# Designing a minibinder against poxvirus resolvase OPG149

Target, resolvase OPG149 from Poxviridae: METLTSSSQSLISSPMSKKDYSSEIICAFDIGAKNPARTVLEVKDNSVRVLDISKLDWSSDWERRIAKDLSQYEYTTVLLERQPRRSPYVKFIYFIKGFLYHTSAAKVICVSPVMSGNSYRDRKKRSVEAFLDWMDTFGLRDSVPDRRKLDDVADSFNLAMRYVLDKWNTNYTPYNRCKSRNYIKKM

Starting binder: MIFDGLRIKRMEVEERRDDDGEPVIEATVTFANDNGRLRIIFVLPADDPEAAEEMEENAERALQ

Predicted structure:
Amino acid sequence: METLTSSSQSLISSPMSKKDYSSEIICAFDIGAKNPARTVLEVKDNSVRVLDISKLDWSSDWERRIAKDLSQYEYTTVLLERQPRRSPYVKFIYFIKGFLYHTSAAKVICVSPVMSGNSYRDRKKRSVEAFLDWMDTFGLRDSVPDRRKLDDVADSFNLAMRYVLDKWNTNYTPYNRCKSRNYIKKM
Amino acid sequence: MIFDGLRIKRMEVEERRDDDGEPVIEATVTFANDNGRLRIIFVLPADDPEAAEEMEENAERALQ
Repeated sequence: METLTSSSQSLISSPMSKKDYSSEIICAFDIGAKNPARTVLEVKDNSVRVLDISKLDWSSDWERRIAKDLSQYEYTTVLLERQPRRSPYVKFIYFIKGFLYHTSAAKVICVSPVMSGNSYRDRKKRSVEAFLDWMDTFGLRDSVPDRRKLDDVADSFNLAMRYVLDKWNTNYTPYNRCKSRNYIKKM
Repeated sequence: MIFDGLRIKRMEVEERRDDDGEPVIEATVTFANDNGRLRIIFVLPADDPEAAEEMEENAERALQ
């Protein structure tokens, strides 16, 4: 008989609104087998709605599970963190691209990691710290569960937010802005 | 924050109805820089009153 385990957990989600053709639906995936994660944003009229921040599970039956995760929203853009050629996760990148090519008009963009430099452990720590700073800003810090590692969710959130902020701030390139620090603390 | 230079201009917490008529709480922060304003909105189910209270306290603190 069927055995079914559900391991998808959404930390934050909202009901799906009626689609507006002027809006973008952006999904950033943190790629992995046991702990992939996604962040889904709706962008319209200088507003960004956070539709979903959740952990996923591609550790088994992953072709079907990825297809289901890709079909849950009508994405207009999908962001994938670039993987090394020898990564065991390159198969997921190719599967996602192929699936969306045949099922959707979504644009798929492979992007660089948000955190660079230093050790892997330090990059993950900084990723989680940035995510928690966002949650503090919105008063959601205590809504974030402490029971599991947050680095996968944080990575997906930071990828999505970088993309949206970069597009919104078209007069500002990442090189120039990264050199001009700490303006937000003055407020 | 990865992108410094954004200033918080407004923070709001508001109860609304979704398309199905279910109550939700929207936490909105309006940011600004020289390019204009950007609104970022988190939507939570209204059955999480502790999260709503935390958001209201944070909004008052940030504007003082």

All structures and binding outcomes here are computed predictions rather than laboratory observations.

## Candidate 1

With threonine in place of Asn35, methionine in place of Arg39 and threonine in place of Ile40, the binder greatly underperforms its parent sequence, the starting design, in silico.

In the parent, binder Arg39 pairs its backbone with target Asn46 and Val48, Ile40 rests against target Trp134 and Phe138, and Asn35 has no stable contact. The candidate cannot be placed reliably. Polar threonine may suit the aromatic patch poorly, but the three effects cannot be separated.

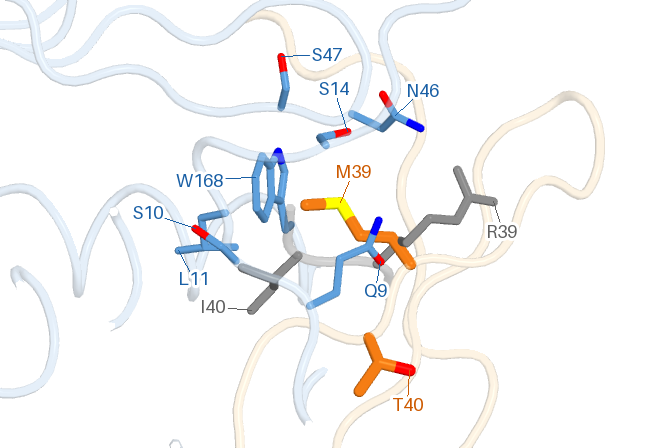
Methionine in place of Arg39 and threonine in place of Ile40 near target Asn46, Ser47 and Trp168, with old side chains gray, new ones orange and target residues blue. In every panel, a dashed line is a polar contact in that particular model; the discussion ignores those that don't recur across predictions.

## Candidate 2

Phenylalanine in place of Gly5 underperforms the parent sequence by a wide margin in silico.

This loop glycine only grazes target Tyr183, and the candidate has no dependable binding geometry. The loop may need glycine's backbone freedom, or lack room for a ring.

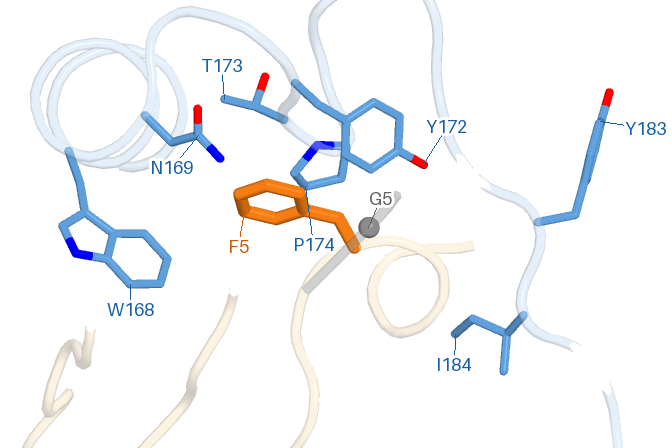
Phenylalanine in place of Gly5, near target Tyr172, Pro174 and Tyr183.

## Candidate 3

Valine in place of Phe3 gives a binder that underperforms in silico.

The loop phenylalanine lies against target Leu165, whereas valine merely brushes target Met187. Binder Val43 gains a backbone hydrogen bond to target Val50, but binder Asn58 loses its bond to target Thr137. Valine is probably too short to replace the ring's packing.

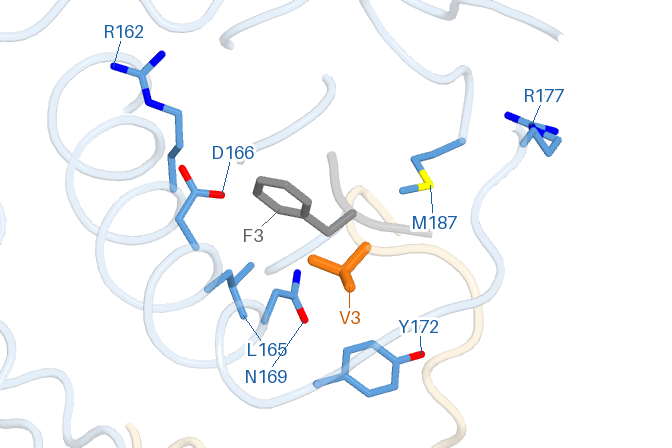
Valine in place of Phe3, near target Leu165 and Met187.

## Candidate 4

This candidate carries tryptophan in place of Met1 and methionine in place of Ile8. In silico, it underperforms the parent sequence.

Position 1 touches the target only lightly with either residue. Binder Met8, in the first strand, gains packing against target Thr137, but binder Phe3 leaves target Leu165 and Asn58 loses its hydrogen bond. The losses appear to outweigh the gains.

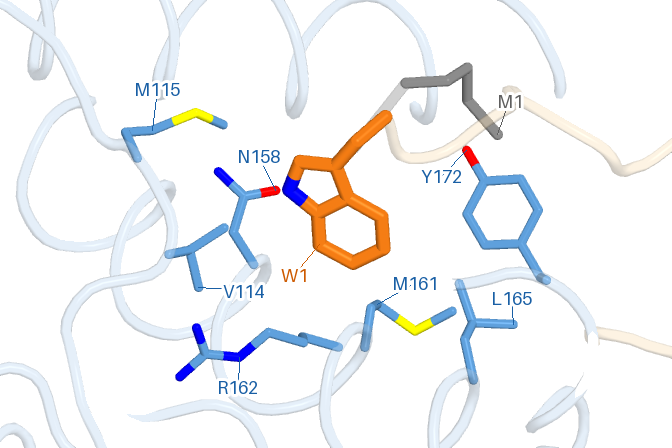
Tryptophan in place of Met1 near target Val114, Met115 and Arg162, with the parent overlaid on the new pose.

## Candidate 5

Leucine in place of Ile2 roughly matches the parent sequence in silico and is not kept.

Neither loop residue holds a lasting contact with the target, so exchanging these similar hydrophobic side chains plausibly matters little.

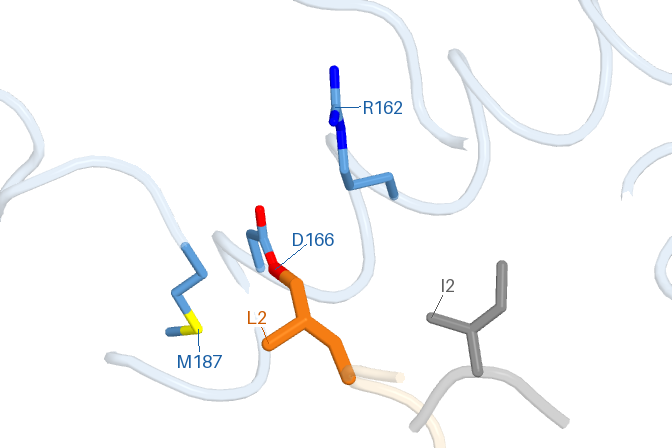
Leucine in place of Ile2 near target Arg162, Asp166 and Met187, with the parent overlaid on the new pose.

## Candidate 6

Together, methionine in place of Leu6, glutamate in place of Arg39 and arginine in place of Asn58 underperform in silico.

All three original residues engage the target: Leu6 at its Trp168, Arg39 along its strand, and helical Asn58 at its Thr137 backbone. No reliable pose emerges, so the responsible change is unclear.

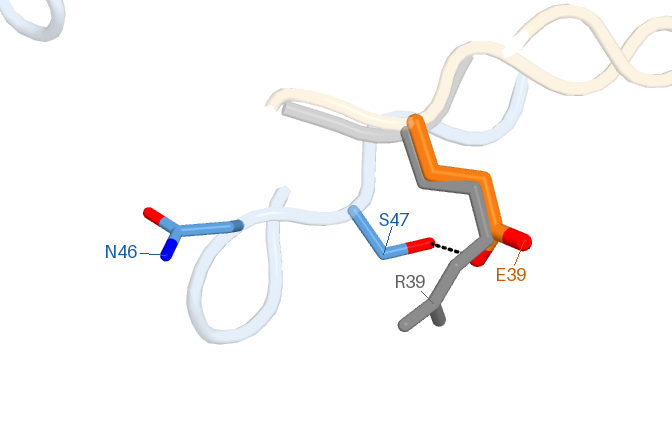
Glutamate in place of Arg39, beside target Asn46 and Ser47.

## Candidate 7

The changes are leucine in place of Gly5, glutamate in place of Asp19 and serine in place of Ala51. The result underperforms in silico.

Leucine reaches target Tyr172 and Pro174, glutamate bonds to the backbone of target Lys18, and serine loses alanine's faint contacts. However, the binder shifts, giving up hydrogen bonds to target Trp168 and Thr137 and packing against Leu165. The new contacts may not repay that disturbance.

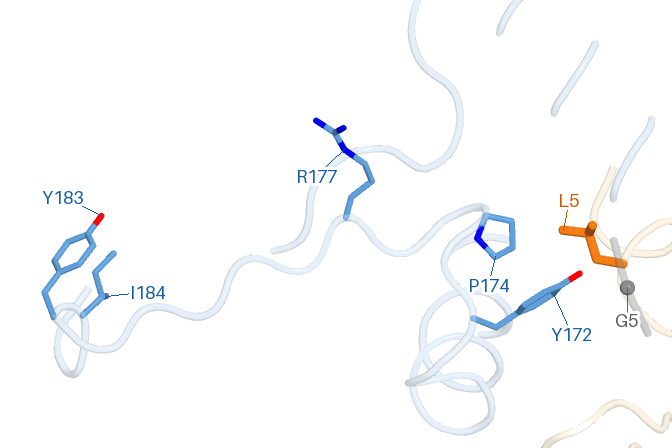
Leucine in place of Gly5, near target Tyr172 and Pro174.

## Candidate 8

A binder with tyrosine in place of Gly5, methionine in place of Arg39 and serine in place of Ala51 severely underperforms in silico.

Its placement is too uncertain for contacts to explain the result. Every candidate replacing Gly5 has fared worse, consistent with a loop that prefers a small, flexible residue.

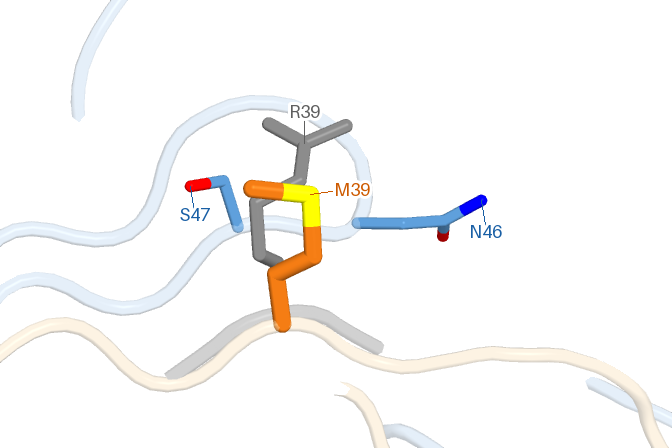
Methionine in place of Arg39, beside target Asn46 and Ser47.

## Candidate 9

On its own, asparagine in place of Arg39 underperforms the parent sequence in silico.

Both residues pair with the backbone of target Asn46 and Val48, and both touch and hydrogen-bond to target Ser47. These contacts do not explain the loss, though arginine's length or charge may contribute.

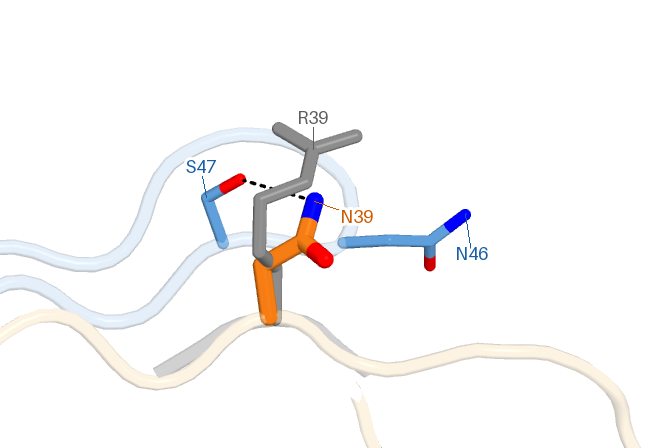
Asparagine in place of Arg39, beside target Asn46 and Ser47.

## Candidate 10

With phenylalanine in place of Val29, the binder outperforms in silico and becomes the parent sequence.

This second-strand position meets target Phe138 before and after. The pose adjusts, separating binder Phe42 from target Met135 and Phe157, and binder Leu44 from target Leu140. A broader aromatic surface against Phe138 may more than compensate.

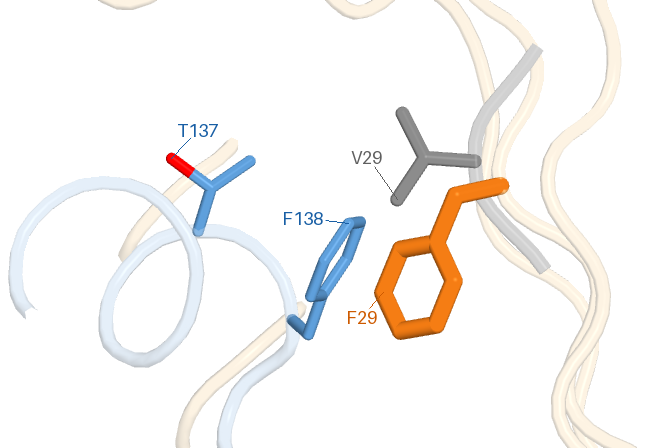
Phenylalanine in place of Val29, beside target Thr137 and Phe138.

## Candidate 11

Combining serine in place of Ile2, glycine in place of Val24 and leucine in place of Asn33 greatly underperforms in silico.

In the current parent, Ile2 lies against target Asp133 and Trp134, Val24 skims target Pro15, and Asn33 meets target Trp168. The candidate finds no trustworthy pose. Serine removes hydrophobic surface and glycine may destabilize the second strand, but neither is tested alone.

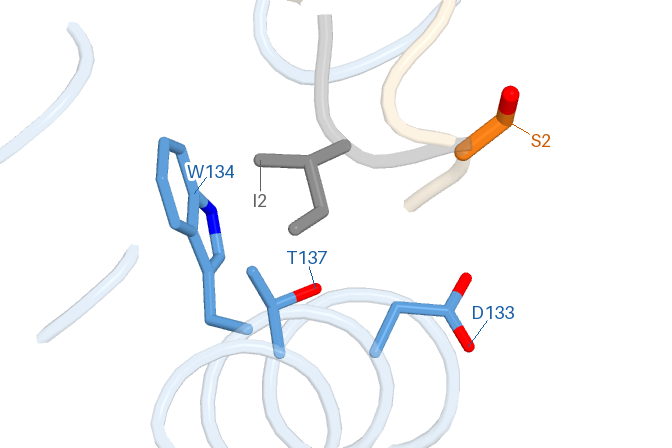
Serine in place of Ile2, near target Asp133, Trp134 and Thr137.

## Candidate 12

Here the binder has isoleucine in place of Phe3, valine in place of Phe31 and tryptophan in place of Arg37. It performs about level in silico, and the parent sequence stays.

Valine loses Phe31's contacts with target Trp134, Thr137 and Phe138. In the shifted pose, binder Ile3 covers part of that helix, and Trp37 adds packing and a backbone hydrogen bond at target Asn46. Gains and losses may cancel.

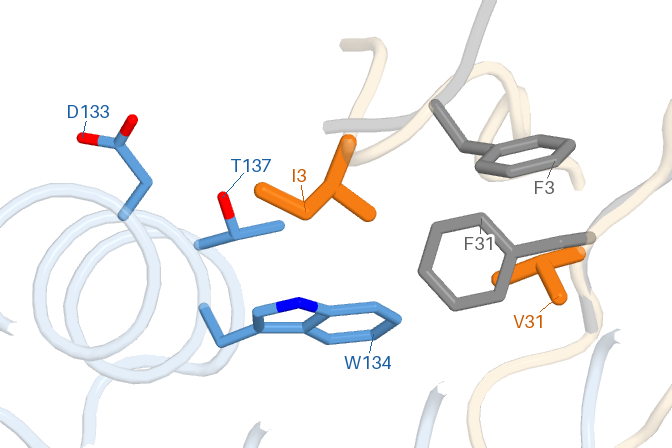
Isoleucine in place of Phe3 and valine in place of Phe31 near target Asp133, Trp134 and Thr137, with the parent overlaid on the new pose.

## Candidate 13

Lysine in place of Asn33, arginine in place of Ile41 and threonine in place of Val43 yield a binder that underperforms heavily in silico.

The parent's Asn33 touches target Trp168, while its Ile41 and Val43 lie against target Arg49. Repulsion between two arginines is a plausible cause, although the new geometry is too uncertain to confirm it.

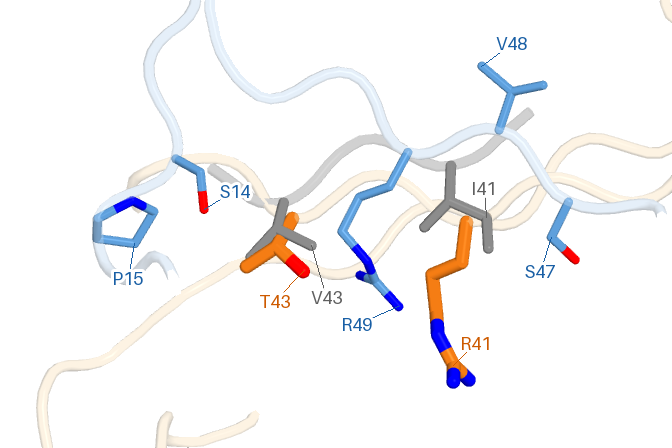
Arginine in place of Ile41 and threonine in place of Val43 near target Pro15 and Arg49, overlaid on the parent's pose.

## Candidate 14

The changes are alanine in place of Asp19, leucine in place of Arg37 and lysine in place of Glu54. This combination outperforms in silico and becomes the parent sequence.

On the binder helix, Glu54 holds a negative charge near target Asp142, and lysine turns that mismatch into a salt bridge. As the pose shifts, Leu37 adds a backbone hydrogen bond to target Asn46, and position 19 loses contact with target Met16. The charge reversal is an attractive explanation, but is not isolated.

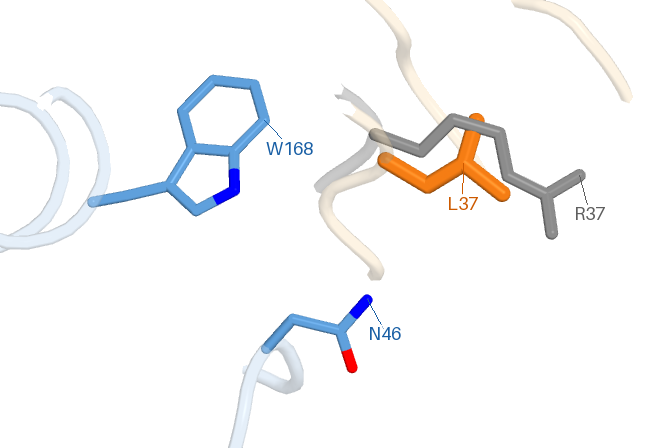
Leucine in place of Arg37, near target Asn46 and Trp168.

## Candidate 15

Alanine in place of Asn33, paired with isoleucine in place of Asn35, outperforms the parent sequence in silico. Both changes are carried forward.

The two asparagines hydrogen-bond to target Asn169. Their replacements rely on packing: alanine stays against target Trp168, and the loop isoleucine spans target Trp168, Asn169 and Tyr172. Binder Met55 also reaches target Phe138, while Leu37 loses its bond to target Trp168. Covering this aromatic patch seems worth more than the lost hydrogen bonds.

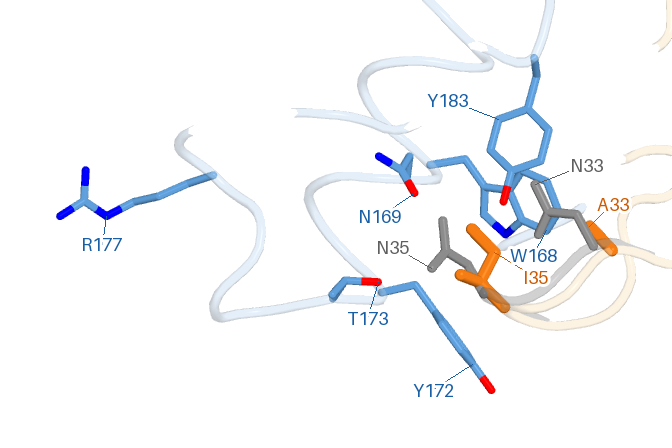
Alanine in place of Asn33 and isoleucine in place of Asn35, near target Trp168, Asn169 and Tyr172.

## Candidate 16

With asparagine in place of Glu26, valine in place of Phe29 and lysine in place of Leu37, the binder greatly underperforms in silico.

The pose moves, and each position loses an interaction: the salt bridge to target Arg49, the packing against target Phe138 and the backbone bond to target Asn46, respectively. Candidate 10 suggests that reverting position 29 accounts for part of the cost.

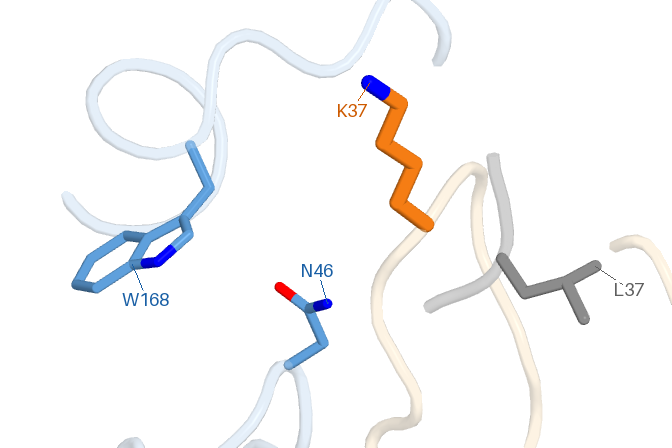
Lysine in place of Leu37, near target Asn46 and Trp168.

## Candidate 17

This candidate has proline in place of Asp34 and methionine in place of Ala59. In silico, it underperforms by a large margin.

Neither original residue steadily contacts the target, and methionine only grazes target Phe138. Yet the binder moves, losing packing from its Ala33 and Met55 and a hydrogen bond from its Asn58. Proline may distort the loop, or methionine may crowd the helix.

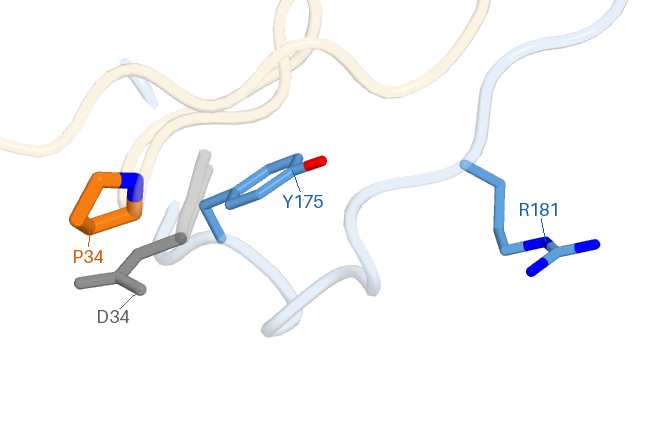
Proline in place of Asp34, near target Tyr175 and Arg181.

## Candidate 18

Alanine in place of Asp4 sharply underperforms the parent sequence in silico.

The aspartate has no persistent target contact, and alanine just brushes target Thr173, Tyr175 and Arg177. Nevertheless, the pose shifts, and the binder helix loses contacts with target Asp136, Phe138 and Asp142. Asp4 may act indirectly by shaping its loop.

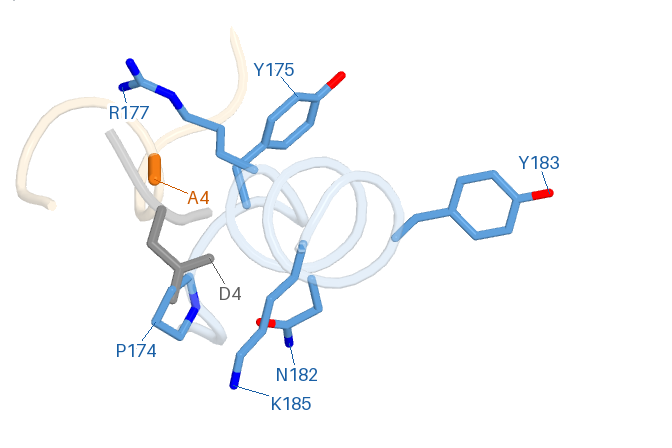
Alanine in place of Asp4, near target Tyr175 and Arg177.

## What the target wants from a binder

Candidate 15 is the best design and far outperforms the starting binder in silico, with a confidently predicted interface. It accumulates Ala19, Phe29, Ala33, Ile35, Leu37 and Lys54.

Final binder: MIFDGLRIKRMEVEERRDADGEPVIEATFTFAADIGLLRIIFVLPADDPEAAEKMEENAERALQ

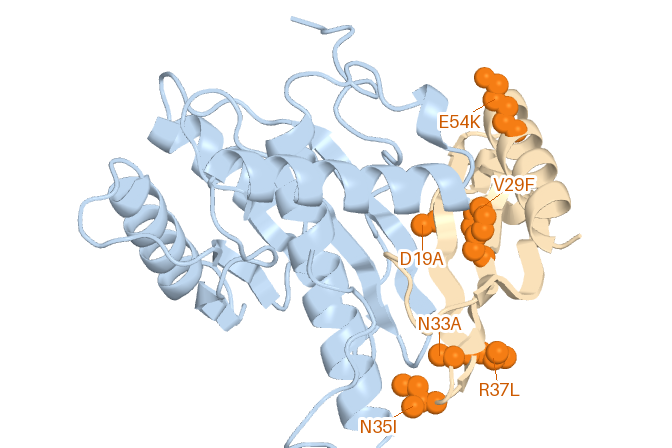
The final complex, with the target pale blue, the binder pale orange and side chains that differ from the start as orange spheres.

The predictions favor a binder strand that pairs, through positions 39 and 41, with the backbone of target Asn46, Val48 and Val50, preferably with arginine at 39. Around it, they favor hydrophobic side chains. Binder Phe29, Phe31, Ile40, Phe42 and Met55 cover the patch around target Phe138, while binder Leu6, Ala33, Ile35 and Leu38 surround target Trp168. Binder Phe3 adds packing against target Asp133 and Trp134.

The favored design also matches polar groups: binder Glu26 with target Arg49, binder Lys54 with target Asp142, and binder Asn58 with the target backbone at Asp136 and Thr137.

The predictions disfavor valine at binder position 3, alanine at 4 and bulky residues at 5. Less certainly, because the changes come in groups, they disfavor polar residues at 40, 41 and 43, proline at 34, and like charges facing across the interface.